The target was a bacterial protein annotated as a multidrug transporter, possibly represented here by a single domain. Its binding site combined helices and loops, with leucine and cysteine side chains lying among arginines.

Target sequence: MISERDWKLFRKRLPEWQERHMQALLDEYVAIIAGDGNPSTKFWKLEGRLKKDVRHVGVQAEMSRSRMDLNLLCLLREKAITTSDLDGFSDELKTYLADLQK

Starting minibinder, 86 residues: MTKEQKKKVQDLLTNIREGVIEKNPFPQEAKDVLAQVKSAVAKGKSSSEITNLVFDLYEAARGEEKKAVDLFSKYIIEILKTVNAN

This is the structural model for those sequences.
Amino acid sequence: MISERDWKLFRKRLPEWQERHMQALLDEYVAIIAGDGNPSTKFWKLEGRLKKDVRHVGVQAEMSRSRMDLNLLCLLREKAITTSDLDGFSDELKTYLADLQK
Amino acid sequence: MTKEQKKKVQDLLTNIREGVIEKNPFPQEAKDVLAQVKSAVAKGKSSSEITNLVFDLYEAARGEEKKAVDLFSKYIIEILKTVNAN
């Protein structure tokens, strides 16, 4: 399933995907801070988001070949990447990932 | 999910708890999320809700020892295949 070409491409792209994802998360946090509502409501909403988001593959990815497929699925679910970001990966991998997403 | 699919997922979750999580130093959060997945399956939550919780489980546990996480990941894949096998 995991070809050498797909693995090399993943290692090349993951750092850029992570930086992009963390910037998007930071933008969402700014929106929470600047938004309407009581300070306490915003404070605990932000805390809840950070607690969940730090576990994202787009935030704490490992360069793991054996879990590359699960890590790609997490990135898609987190919206850290879209299917267009998979351009250049093998069709076999793209089909496999699509079968595991519904 | 069918009754057969629900039982298969419950059996896989039990294998994760007994065969991986209880035998390795996984964080309490991973144990808590595993319980949430088992509950969602028992309550007949949607395939989408169960899939999201299964990914939450993977993300809560994936920072642990490589051998334990690799075995855990195989169970996760089987669960995803079962939940999405419509």

At the start, binder helix 3 lay against the target's Leu70, Leu73, Cys74 and Arg77 and reached the loop after Arg55. Helix 4 chiefly met the target's Ser66, Arg67 and Leu70. All structures and outcomes were computed, and none was confirmed by experiment. Each variant made one swap in the running best, and only swaps that raised predicted affinity were carried forward.

## Variant 1: position 58

With methionine in place of Tyr58 on helix 3, predicted affinity fell. Methionine still lay against the target's Leu70 and Cys74 but lost the tyrosine's hydrogen bonds to Arg67 and Asn71. Nearby salt bridges to target Arg77 also disappeared, so hydrophobic contact alone seemed insufficient here.

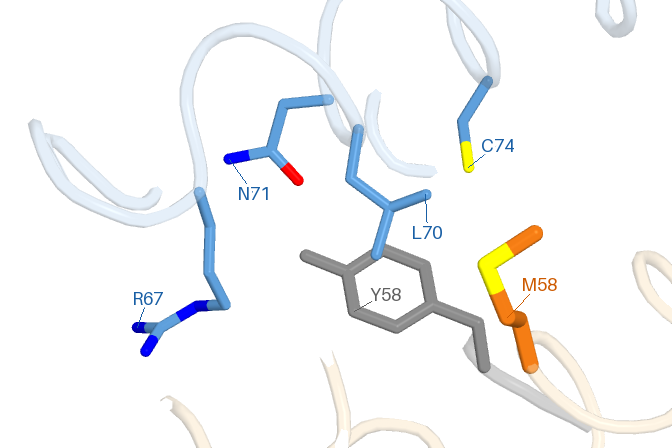
Methionine (orange) in place of Tyr58 (gray), with target Arg67, Leu70, Asn71 and Cys74 in blue. Throughout, dashed lines are the polar contacts of just the one model drawn; the text follows the consensus of the predictions, so the two can differ.

## Variant 2: position 59

Histidine in place of Glu59 on helix 3 left predicted affinity about the same. Glutamate had formed a salt bridge with target Arg77 but sat near the like-charged Glu78, whereas histidine rested against target Arg55. Lost attraction and relieved repulsion may have balanced.

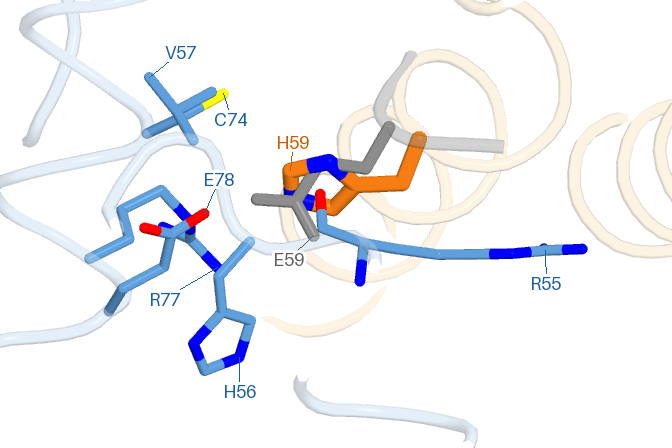
Histidine in place of Glu59, with target Arg55, Cys74, Arg77 and Glu78.

## Variant 3: position 52

Predicted affinity held steady with glutamate in place of Asn52 on helix 3. Asparagine had only grazed target Arg77, while glutamate formed a salt bridge with it. That arginine already paired with the binder's Asp56 and Glu59, perhaps leaving little for another acid to add.

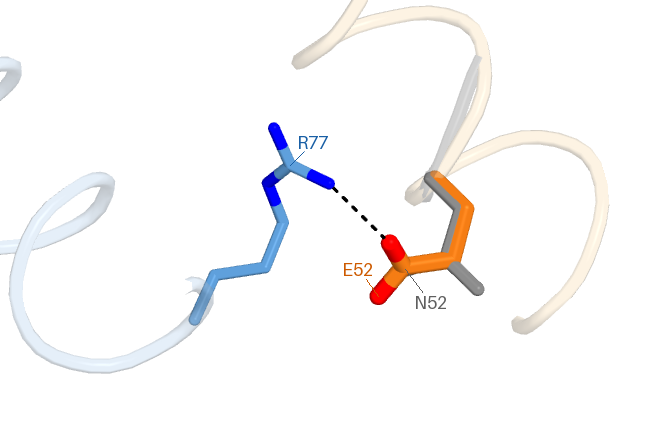
Glutamate in place of Asn52, with target Arg77.

## Variant 4: position 84

Serine in place of Asn84, near the end of helix 4, made little difference to predicted affinity. Asparagine had rested against target Lys102, which the shorter serine hardly reached, suggesting that this contact contributed little.

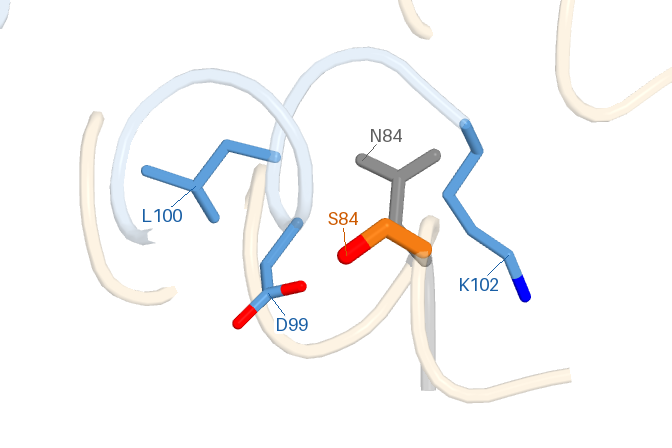
Serine in place of Asn84, with target Asp99, Leu100 and Lys102.

## Variant 5: position 29

With lysine in place of Glu29 on helix 2, predicted affinity stayed level. The salt bridge to target Arg55 vanished, and lysine found no lasting partner. Tolerance of a charge reversal implied that the pairing was dispensable.

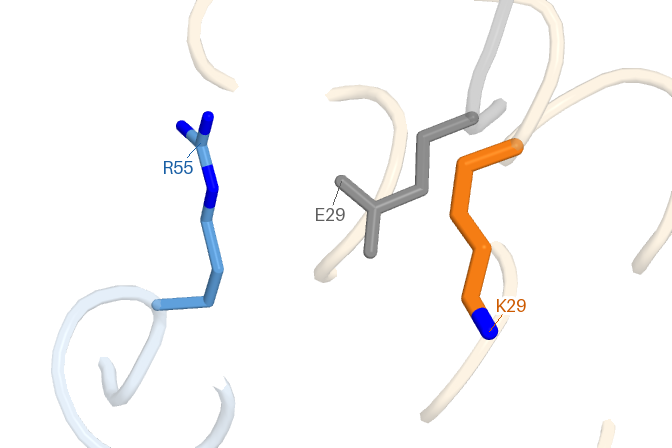
Lysine in place of Glu29, with target Arg55.

## Variant 6: position 81

Leucine in place of Lys81 on helix 4 scarcely moved predicted affinity. Lysine had only brushed target Leu100, whereas now both the leucine and binder Ile77 settled against it. The added hydrophobic contact brought no evident benefit.

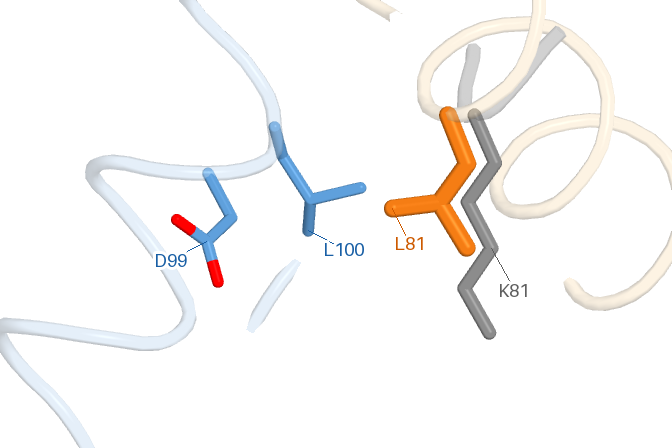
Leucine in place of Lys81, with target Asp99 and Leu100.

## Variant 7: position 59

Predicted affinity was essentially unchanged by serine in place of Glu59. Serine gave up the contact with target Cys74 and the salt bridge to Arg77, which gained a hydrogen bond from binder Asn52. As with histidine, removing a charge near target Glu78 may have offset the loss.

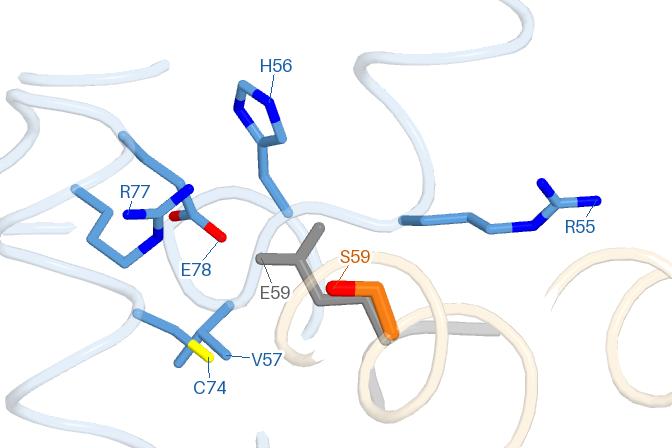
Serine in place of Glu59, with target Arg55, Cys74, Arg77 and Glu78.

## Variant 8: position 70

Glutamine in place of Asp70 on helix 4 kept predicted affinity roughly where it was. The aspartate's hydrogen bond to target Ser66 and salt bridge to Arg67 were lost. A new salt bridge between binder Arg62 and target Glu62 possibly compensated.

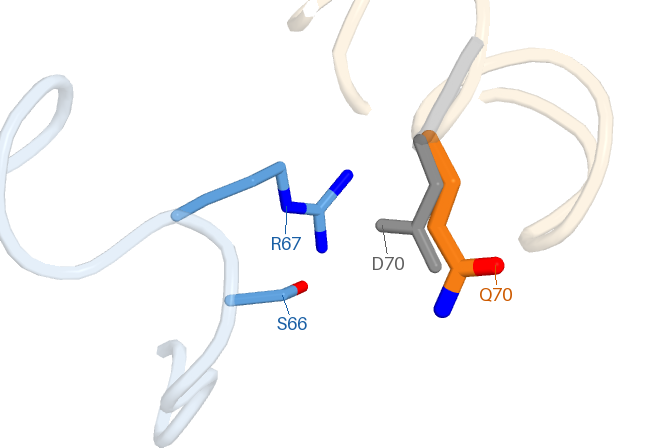
Glutamine in place of Asp70, with target Ser66 and Arg67.

## Variant 9: position 66

Predicted affinity rose with serine in place of Lys66 on helix 4, and this variant became the running best. Both residues made only glancing contact with target Arg67, and binder Tyr58 lost its hydrogen bond to that arginine. The contacts did not explain the rise, though removing a positive charge near Arg67 may have eased repulsion.

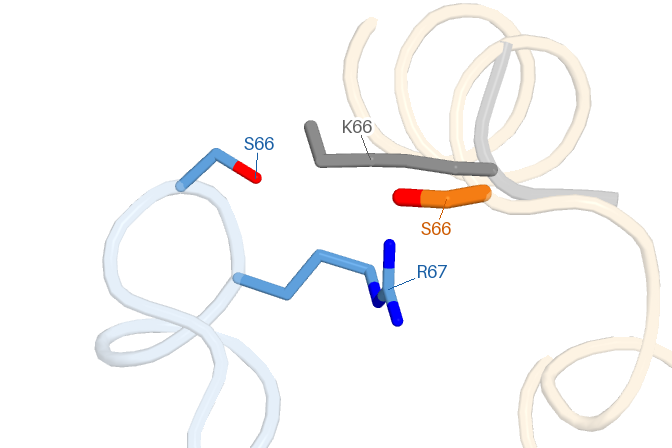
Serine in place of binder Lys66, with target Ser66 and Arg67.

## Variant 10: position 72

Methionine in place of Phe72 on helix 4 raised predicted affinity and was carried forward. Neither side chain made lasting contact with the target, but binder Tyr58 regained its hydrogen bond to target Arg67. The effect was probably indirect, perhaps because flexible methionine let the binder's helices settle differently.

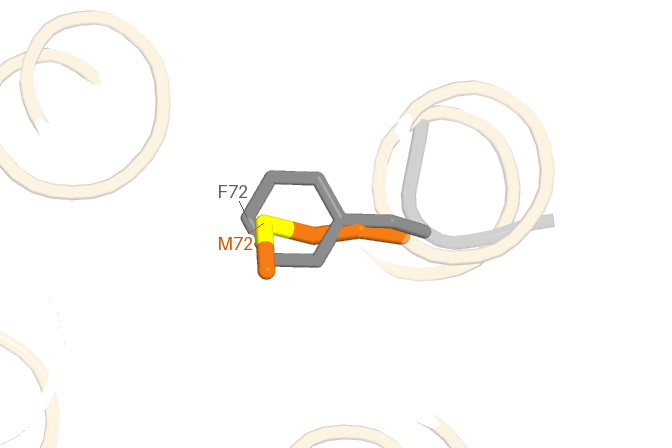
Methionine in place of Phe72, with no target residue close enough to be drawn.

## Variant 11: position 84

Glutamine in place of Asn84 had no clear effect on predicted affinity. In the running best, asparagine hydrogen-bonded to the backbone of target Leu100 and lay against Lys102. The longer glutamine merely skimmed this stretch, again suggesting that a close fit here was optional.

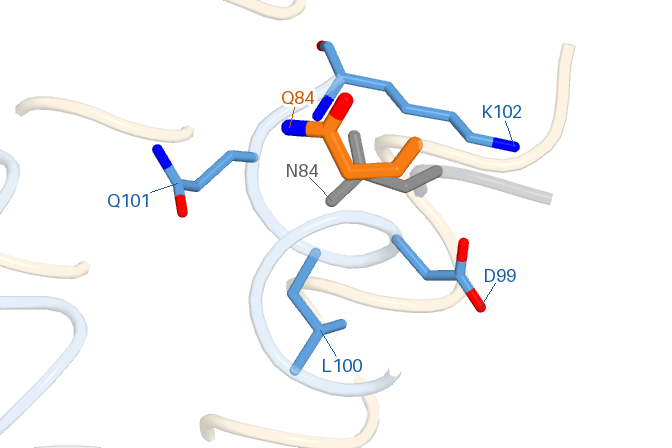
Glutamine in place of Asn84, with target Asp99, Leu100, Gln101 and Lys102.

## Variant 12: position 62

With glutamate in place of Arg62 on helix 3, predicted affinity fell. Arginine had lain against target Val57 and hydrogen-bonded to the backbone of Arg55, His56 and Gln60. Glutamate kept none of this, probably because a carboxylate cannot donate hydrogen bonds to backbone carbonyls.

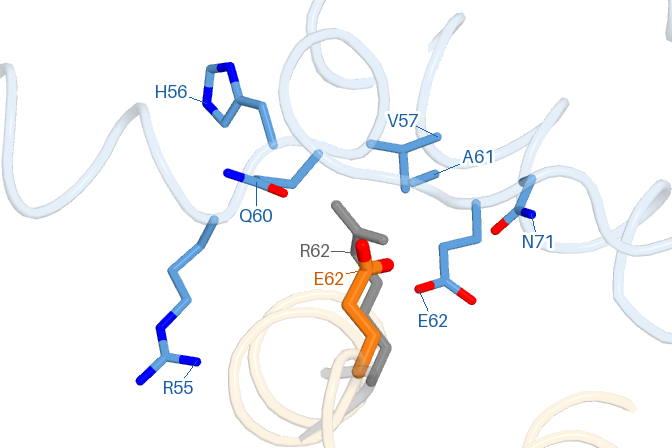
Glutamate in place of Arg62, with target Arg55, His56, Val57, Gln60 and Ala61.

## Variant 13: position 62

With lysine in place of Arg62, predicted affinity rose, and the swap joined the running best. Lysine kept the contact with target Val57 and the backbone bonds to Arg55 and Gln60, though not His56. Binder Ser66 gained hydrogen bonds to target Glu62 and Arg67, while Tyr58 lost its bond to the latter. A slimmer positive donor may have suited the loop while letting its neighbors adjust.

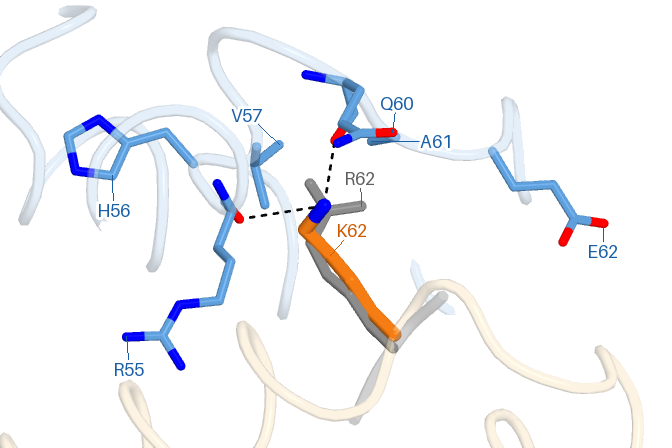
Lysine in place of binder Arg62, with target Arg55, His56, Val57, Gln60 and Glu62.

## Variant 14: position 56

Tryptophan in place of Asp56 on helix 3 left predicted affinity much as before. The salt bridge to target Arg77 was lost, and the large ring only grazed Arg55. New contacts from helix 4 to target Asp69 and Tyr96 may have made up the difference.

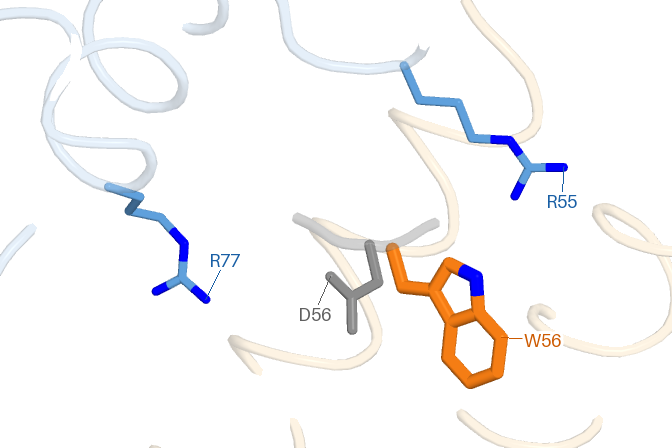
Tryptophan in place of Asp56, with target Arg55 and Arg77.

## Variant 15: position 56

Predicted affinity hardly shifted with methionine in place of Asp56. Methionine also gave up the bridge to target Arg77, and this time no new contacts appeared. The simpler reading of both swaps was that the bridge mattered little.

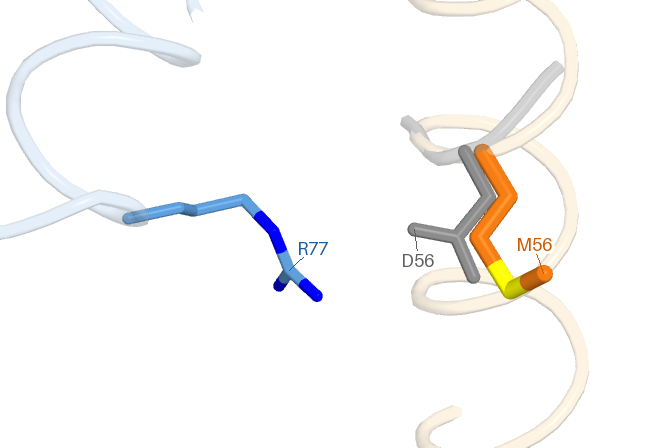
Methionine in place of Asp56, with target Arg77.

## Variant 16: position 58

Phenylalanine in place of Tyr58 made predicted affinity fall. The ring still met target Arg67, Leu70 and Cys74, but the hydrogen bond to Asn71 was gone. Because the swap removed only the hydroxyl, and methionine had lost the same bond, the link to Asn71 appeared important.

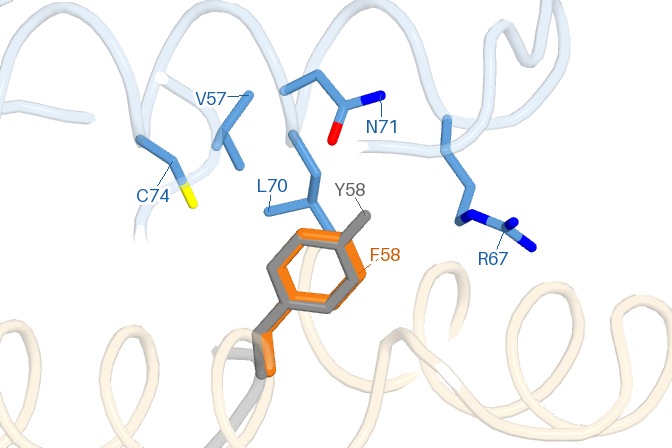
Phenylalanine in place of Tyr58, with target Arg67, Leu70, Asn71 and Cys74.

## Variant 17: position 84

With tyrosine in place of Asn84, predicted affinity remained about level. A hydrogen bond to the backbone of target Leu100 gave way to packing against Leu100 and Lys102. Small, longer polar and aromatic side chains had thus all been tolerated here.

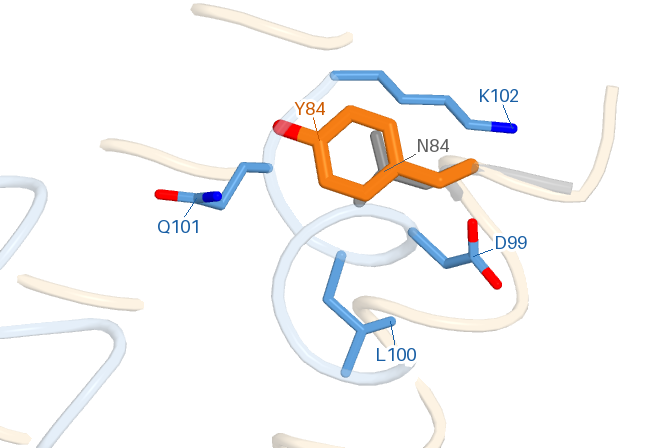
Tyrosine in place of Asn84, with target Asp99, Leu100, Gln101 and Lys102.

## Variant 18: position 55

Leucine in place of Phe55 on helix 3 brought a rise in predicted affinity and was kept. It retained the contacts with target Leu73, Cys74 and Arg77 but not Leu70. Binder Tyr58, Glu59 and Ile77 gained packing against target Asn71, Cys74 and Asp69, respectively, although binder Ser73 lost its contact with Arg67. The smaller hydrophobic side chain may have let the helices fit together more closely.

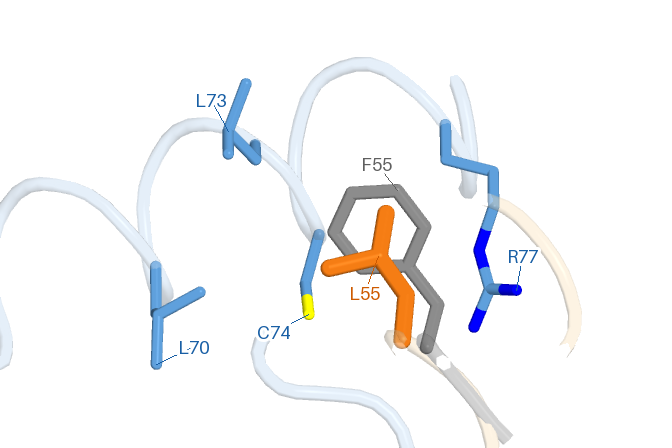
Leucine in place of Phe55, with target Leu70, Leu73, Cys74 and Arg77.

## The resulting design

The best design overall was variant 18, which carried leucine in place of Phe55, lysine in place of Arg62, serine in place of Lys66 and methionine in place of Phe72. Its predicted affinity was far above that of the start, and its interface was modelled with confidence.

Final sequence: MTKEQKKKVQDLLTNIREGVIEKNPFPQEAKDVLAQVKSAVAKGKSSSEITNLVLDLYEAAKGEESKAVDLMSKYIIEILKTVNAN

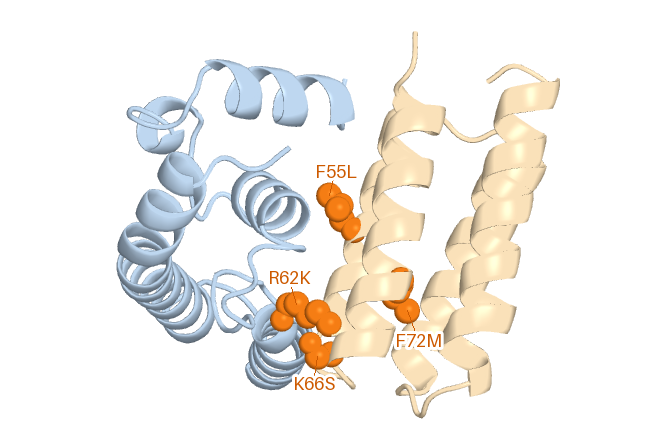
The final complex, with the target pale blue, the binder pale orange and the side chains that differ from the start as orange spheres.

## What the target wants from a binder

The predictions favored an interface built on binder positions 55, 58 and 62. At 55, leucine suited the patch around target Leu73 and Cys74 better than the bulkier phenylalanine. Position 58 called for tyrosine, with its ring against target Leu70 and Cys74 and its hydroxyl bonded to Asn71. Position 62 called for a positive hydrogen-bond donor facing the backbone of target Arg55 and Gln60, with lysine ahead of arginine. In support, serine was preferred to lysine at 66, beside target Arg67, and methionine to phenylalanine at 72, outside the contact surface.

The changes to avoid, on these predictions, were removing the hydroxyl at 58 and placing an acid at 62. Adding or removing individual salt bridges at binder positions 29, 52, 56, 59 and 70 made little difference, as did extra packing at 81 and 84, although these swaps were only tried one at a time.